Editing a nanobody against a GntR family regulator

The target is a GntR family transcriptional regulator from Micromonosporaceae, possibly just one domain of it: MLLSQSVINTGRANRLQGASVPIPPTMNELISDLLKRIEVGELRPGSQIPSTQELSDHYDLSLSTIHRAVARLREQGVLVGRPGRGVFVAERPQH

The starting binder is a 124-residue nanobody: QVQLQESGGGLVQPGGSLRLSCAASGRTSRFYIDGWFRQAPGKGREFVASINSSGRRTDYTDSVKGRFTISRDNAKNTMYLQMNNLKPEDTATYYCARSSKLLRSINLENVDHWGQGTQVTVSS

Predicted structure:
Amino acid sequence: MLLSQSVINTGRANRLQGASVPIPPTMNELISDLLKRIEVGELRPGSQIPSTQELSDHYDLSLSTIHRAVARLREQGVLVGRPGRGVFVAERPQH
Amino acid sequence: QVQLQESGGGLVQPGGSLRLSCAASGRTSRFYIDGWFRQAPGKGREFVASINSSGRRTDYTDSVKGRFTISRDNAKNTMYLQMNNLKPEDTATYYCARSSKLLRSINLENVDHWGQGTQVTVSS
């Protein structure tokens, strides 16, 4: 199953269609996917996330949408920016 | 769990064409990279081509550029490898592969799911 029930806000609950329809990801789906990858350990605390261009290519979202999603996660303390170094997963989630 | 099933392999003369298909079924993430790998007799499995889940990003190994085209039809959950101007050195078992990891490229170390393979033989 692609979703963590405790992490995913609205998910796919109301859109249970069987067909594989190529719907571009929304910003919320991008944020949820990044949070899931952190939860399962693919993106480790202290590690650098892929560049904005790499994320744009992977998710098929504009650079501005990626930037806004990353900024939101930085505001929440999930990601941290390091000038000249990039954006990193926070070392520890703090209360 | 996704299942991948290749089809379309066969015997073809040099200069000929084949189209391989890889049908995906089962549950999968929405964000992944698919690829084709091949394994010639007595050799390791090597990268041929890749395509991301939207179909916008493709990549090819140098020896097939200009001859092979990877594509996908997401309504059918199927990716394709159009193989033109085939050469004897293209003879191999061709495997489709999927990785759901957050990557720009797919390689042997990050593949999550493999198909069972389809044989392509290019012989005069």

The target's site includes the helical residues E29, D33, L34, R37 and Q53 through Y59, along with loop residues S20 through P25, E42, L43, P50, D60 and L61. The binder meets it mainly through three loops: CDR1, CDR2 and CDR3. Numbering runs sequentially along each chain, without an antibody scheme.

All structures and binding effects here are computed, not measured in a lab. Each step edits the current lead, the best design so far, and is compared with it.

Step 1. L102H edits the binder's CDR3, where leucine rests against target R37, L43, P50, L55, H58 and Y59 and makes a backbone hydrogen bond to E42. Does this variant enhance binding? Prediction: no, it reduces binding. The model cannot place the variant with confidence. Histidine is probably too polar, or poorly shaped, for this largely hydrophobic pocket.

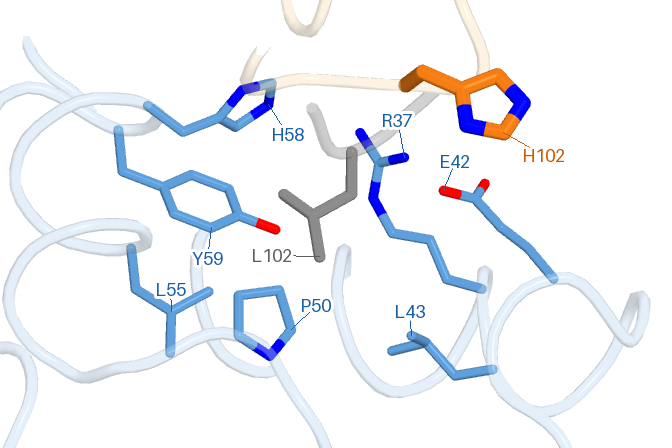
L102H overlaid on the starting pose near target R37, L55, H58 and Y59, with the old side chain gray, the new one orange and target residues blue. Each close-up shows one of several predicted models, with close polar atoms joined by dashes; the description keeps to bonds found in a majority of the models.

Step 2. F31R/N52H changes a CDR1 phenylalanine lying against target P25, D33 and Y59, and a CDR2 asparagine that grazes D57 and D60. Does the pair tend to improve or spoil binding? Prediction: it tends to spoil it. No reliable pose emerges. Putting a charge where a nonpolar ring sat may be costly, but the two edits cannot be separated.

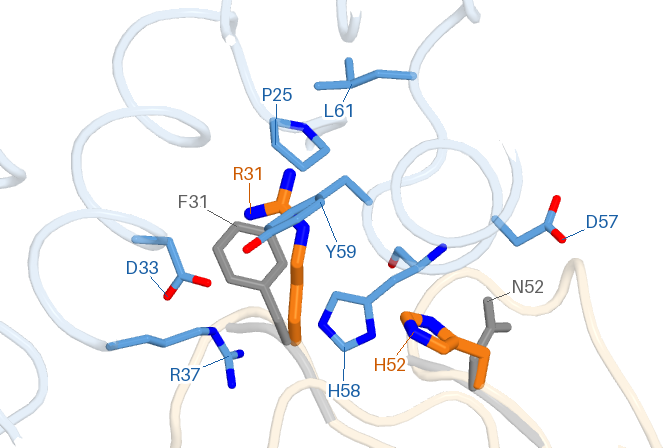
F31R/N52H overlaid on the starting pose near target P25, D33, D57 and Y59.

Step 3. R104G removes a CDR3 side chain that only brushes target E54. Does the variant gain or lose affinity? Prediction: neither, affinity is about the same. Glycine makes no consistent contact, while binder L102 adds a backbone hydrogen bond to target H58. The arginine seems to contribute little in this pose, and the starting design remains the current lead.

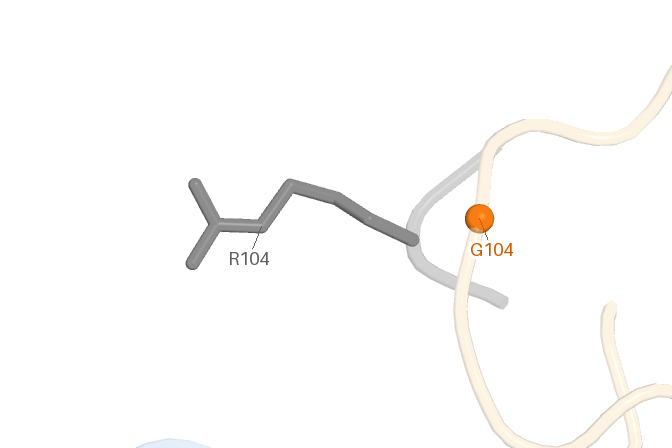
R104G with the old binder overlaid on the new pose, and no target residue near enough to draw.

Step 4. R56F/L102D replaces the CDR2 arginine that forms a salt bridge with target D60, plus the leucine in the pocket by target L55 and Y59. Does the binder bind better with these edits? Prediction: no, worse. Its placement becomes uncertain. Phenylalanine cannot form the salt bridge and aspartate brings charge to a greasy pocket, so either could be responsible.

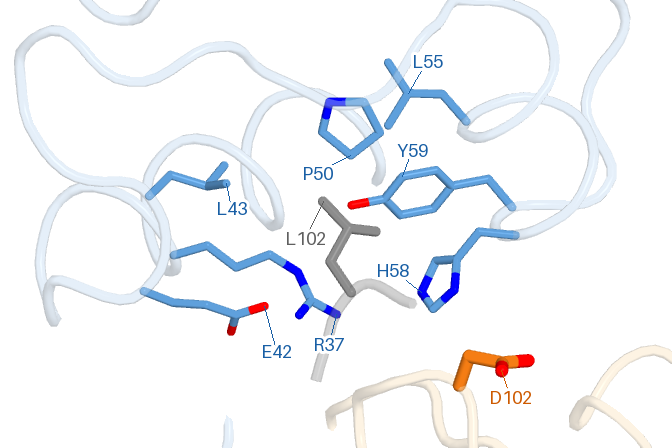
The L102D edit overlaid on the starting pose among target R37, P50, L55 and Y59.

Step 5. N52Y puts tyrosine in place of the CDR2 asparagine that skims target D57 and D60. Is binding enhanced? Prediction: yes, greatly enhanced. Y52 lies against target D57 and H58, and the pose shifts. Binder R30 now touches target P25, while binder S54 and R56 gain hydrogen bonds to the target's D57 backbone and S56, respectively. The broad ring probably fills space that asparagine left open, helping CDR2 settle against the helix. This becomes the current lead.

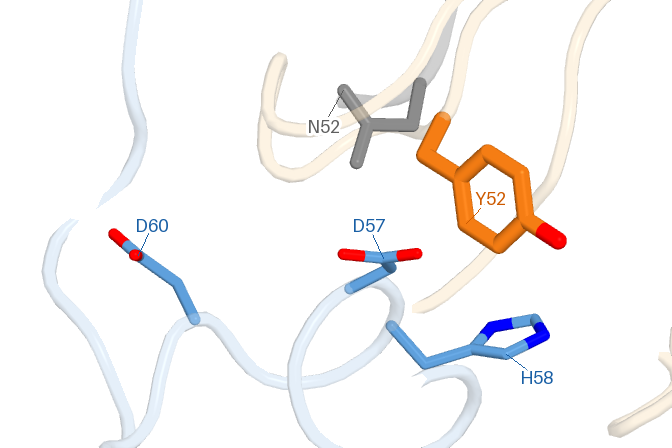
N52Y beside target D57, H58 and D60.

Step 6. R30K swaps a CDR1 arginine that hydrogen-bonds to the target's I23 backbone, touches P25 and forms a salt bridge with E29. Does it hurt binding? Prediction: yes, it hurts. Lysine holds no lasting contact. Binder R56 gains a hydrogen bond to the target's S56 backbone, but binder R57 leaves target D57. Charge alone appears insufficient: arginine's flat, branched tip can engage several partners at once.

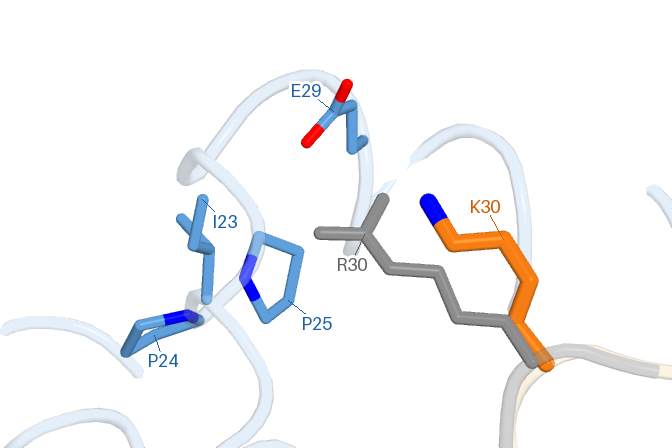
R30K near target I23, P24, P25 and E29.

Step 7. Y52T/L102F shrinks the CDR2 residue touching target D57 and H58 and enlarges the CDR3 residue in the pocket by L55 and Y59. Does this variant enhance binding? Prediction: no, it reduces binding sharply. The model finds no dependable arrangement. Threonine may leave a gap and phenylalanine may crowd the pocket, though neither is tested alone.

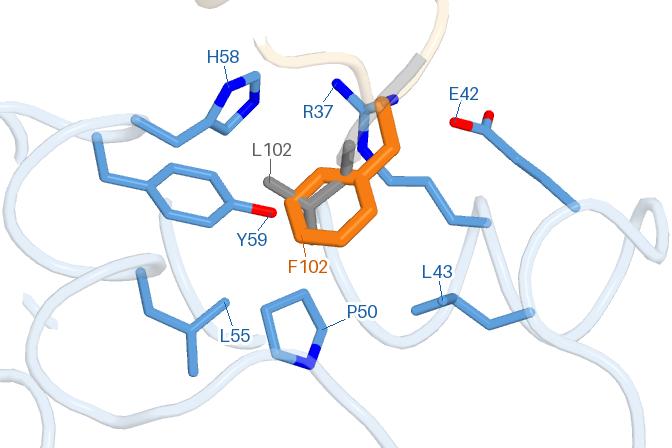
The L102F edit among target R37, P50, L55, H58 and Y59.

Step 8. R30P/S100T changes the arginine that engages target I23, P25 and E29, and a CDR3 serine whose backbone hydrogen-bonds to target R37. Does the pair tend to improve or spoil binding? Prediction: it tends to spoil it. T100 keeps the backbone bond, but P30 sits against target D33 and Y59 instead. Binder N74 loses target S20, though binder R56 adds bonds to target S56 and D57. Losing the arginine is a plausible cause, consistent with step 6, but threonine may contribute.

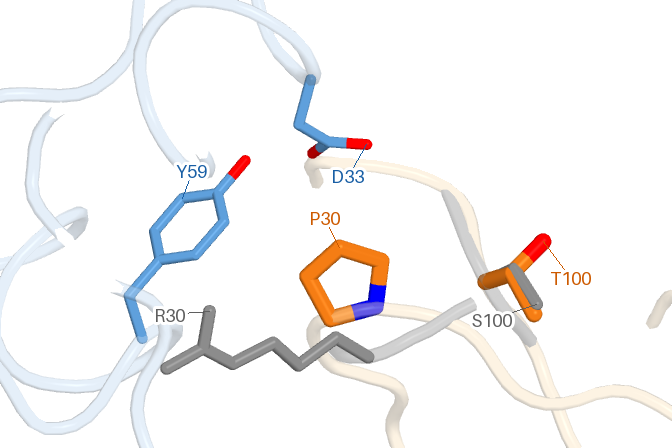
R30P/S100T near target D33 and Y59, with the old binder overlaid on the new pose.

Step 9. Y52T/R56A trims two CDR2 residues: the tyrosine against target D57 and H58, and the arginine that contacts S56 and D57 and pairs with D60. Does the variant gain or lose affinity? Prediction: it loses a great deal. No trustworthy pose is found. The short replacements probably strip away much of CDR2's grip, in unknown shares.

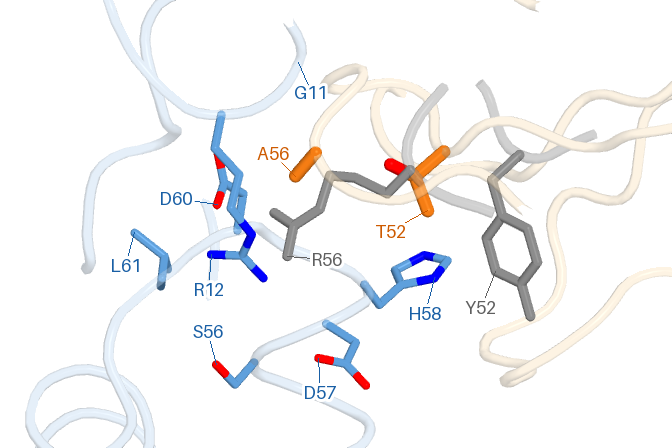
Y52T/R56A near target S56, D57, H58 and D60.

Step 10. L102D, now on its own, replaces the leucine nestled among target R37, P50, L55, H58 and Y59. Does the binder bind better? Prediction: no, far worse. The model cannot settle on a pose. Burying a carboxylate means shedding its water, a cost that nearby R37 apparently cannot repay.

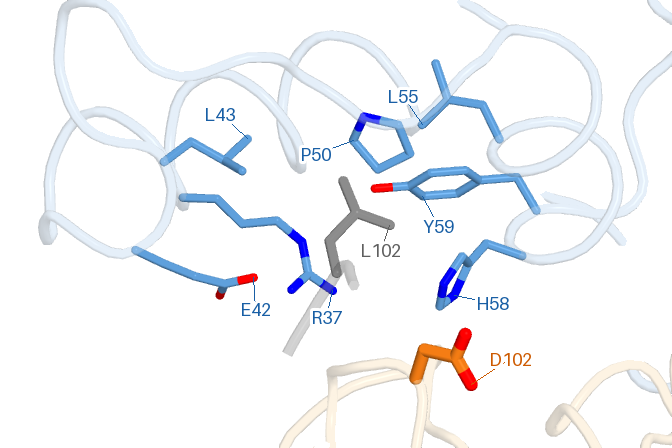
L102D overlaid on the current lead's pose among target R37, P50, L55, H58 and Y59.

Step 11. K101R/R104K exchanges two basic CDR3 residues. K101 touches target E42, while R104, in the current lead, hydrogen-bonds to Q48 and forms a salt bridge with E54. Is binding enhanced? Prediction: yes, enhanced. R101 still touches E42, and K104 stays against E54 without either polar bond. Binder N74 also loses a hydrogen bond to the target's S20 backbone. These contacts do not explain the gain, and neither edit can claim it alone. Both join N52Y in the current lead.

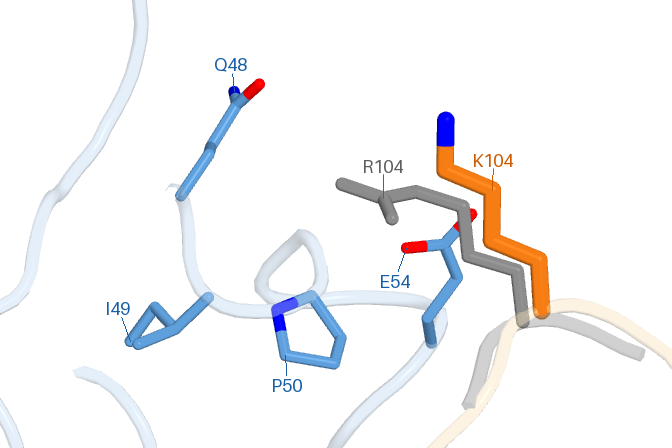
The R104K edit near target Q48, P50 and E54.

Step 12. Y52R puts a positive charge where the binder's ring meets target D57 and H58. Does it hurt binding? Prediction: yes, it hurts badly. R52 touches only D57, and the pose shifts. Binder F31 and S54 pick up target H58 and D60, respectively, but binder I33 loses H58, and S54 and R56 lose hydrogen bonds to the helix. Even beside an aspartate, a flexible cation seems a poor substitute for the ring.

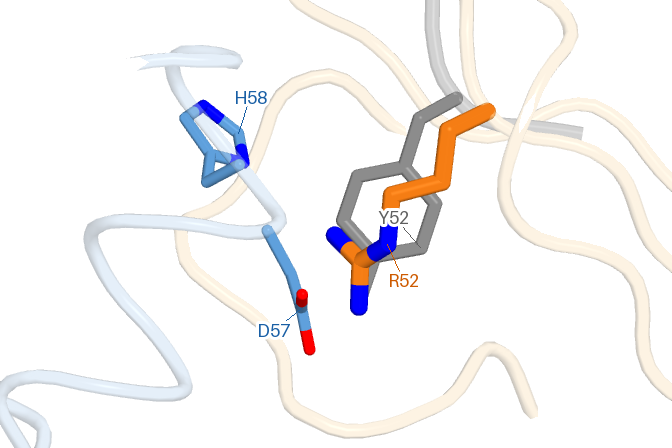
Y52R beside target D57 and H58.

Step 13. F31I replaces the CDR1 ring that contacts target P25, D33 and Y59 with a smaller, branched hydrophobe. Does this variant enhance binding? Prediction: yes, it enhances binding. I31 rests against target H58 and Y59, and binder R56 gains a salt bridge with target D57. Isoleucine may fit more snugly against the end of the helix while keeping the contact nonpolar. F31I is added to the current lead.

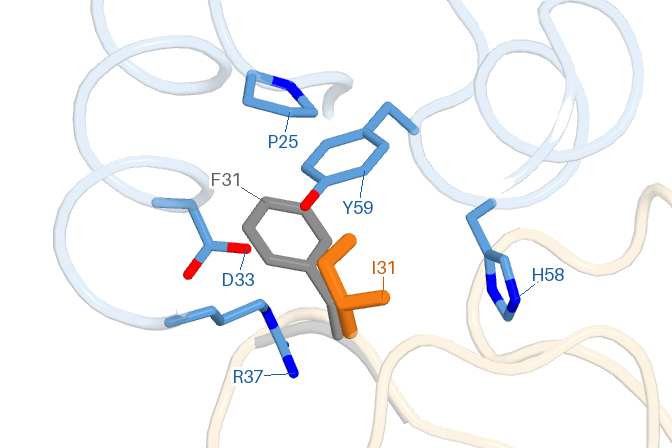
F31I near target P25, D33, H58 and Y59.

Step 14. Y52N restores the original asparagine in place of the tyrosine against target D57 and H58. Does it tend to improve or spoil binding? Prediction: it tends to spoil it severely. N52 hydrogen-bonds to the target's D57 backbone, but binder R56 no longer lies against D57, and binder N74 loses a backbone bond with target S20. One hydrogen bond apparently cannot replace the ring's broad surface.

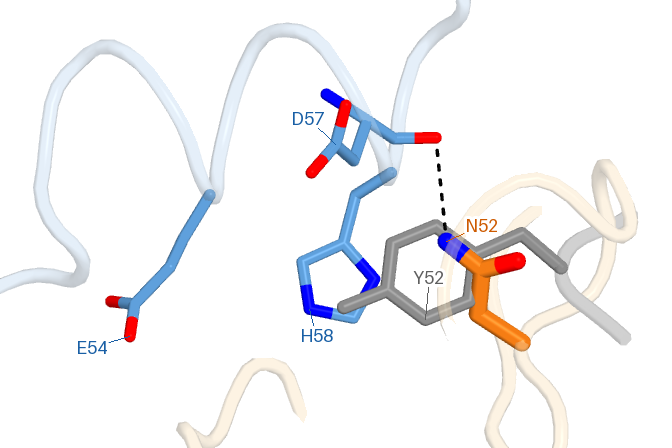
Y52N near target E54, D57 and H58.

Step 15. Y52V/L103M changes that same tyrosine on target D57 and H58, plus a CDR3 leucine whose backbone hydrogen-bonds to H58. Does the variant gain or lose affinity? Prediction: it loses affinity. M103 preserves the backbone bond, while V52 hardly reaches D57 and H58. Valine's short reach is the likelier cause, although methionine's effect is not isolated.

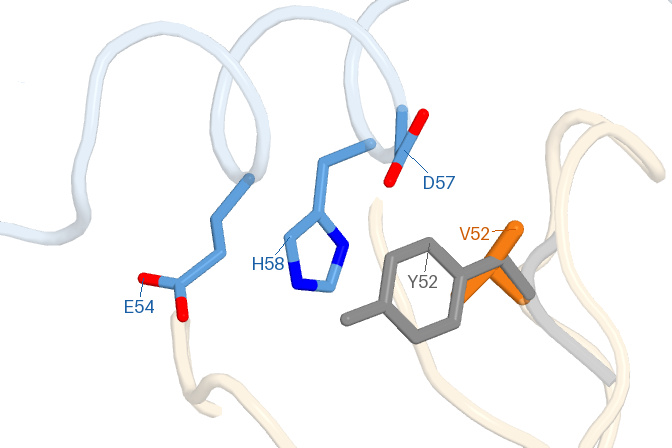
The Y52V edit near target E54, D57 and H58.

Step 16. I31E introduces an acid where the binder's isoleucine meets target H58 and Y59. Does the binder bind better? Prediction: no, much worse. The variant has no convincing pose. Glutamate probably sacrifices the nonpolar contact and may be repelled by nearby target D33.

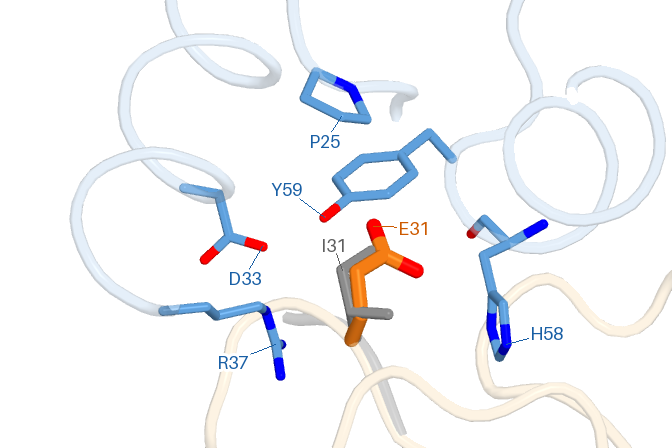
I31E overlaid on the current lead's pose near target D33, H58 and Y59.

Step 17. Y52R again replaces the tyrosine against target D57 and H58, this time in a binder carrying I31. Is binding enhanced? Prediction: no, greatly diminished. R52 touches both D57 and H58, so the list of partners does not explain the loss. Tyrosine's rigid aromatic shape may matter more than simply reaching them.

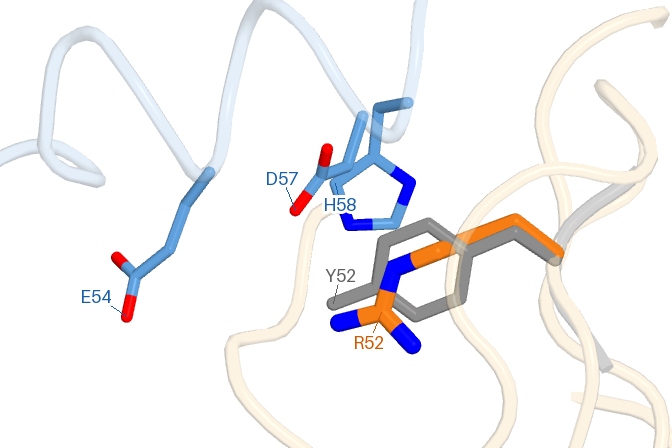
Y52R near target E54, D57 and H58.

The best design is the one from step 13, carrying F31I/N52Y/K101R/R104K. It has a confidently modelled interface and is predicted to bind far better than the start: QVQLQESGGGLVQPGGSLRLSCAASGRTSRIYIDGWFRQAPGKGREFVASIYSSGRRTDYTDSVKGRFTISRDNAKNTMYLQMNNLKPEDTATYYCARSSRLLKSINLENVDHWGQGTQVTVSS

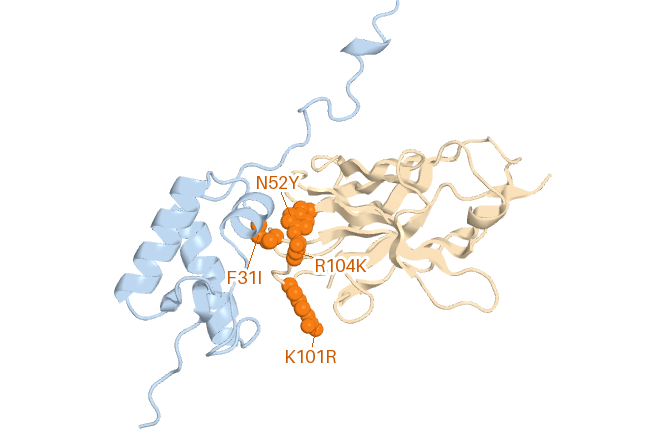
The final complex, with the target pale blue, the binder pale orange and side chains that differ from the start as orange spheres.

What does this target want? The predictions favor a binder that surrounds target D57, H58 and Y59 with well-fitting, uncharged side chains. That means tyrosine at binder position 52, a compact hydrophobe such as isoleucine at 31, and leucine at 102, reaching into the pocket by target P50 and L55.

Around that core, they favor arginine at binder position 30, facing target E29 and the I23 backbone. Binder R56 pairs with target D57 and D60 and looks worth keeping, though it is never edited alone. Binder R101 and K104, beside target E42 and E54, are favored as a pair. In the final model, further hydrogen bonds come from binder S54, the backbones of S100, L102 and L103, and framework residues D73 and N74 at target S20.

The predictions argue against acids at binder positions 31 and 102, histidine at 102, lysine at 30, and giving up Y52 for arginine or a small side chain. Although the site is rich in acids, the models reward positive charge only where its shape and position suit the surface.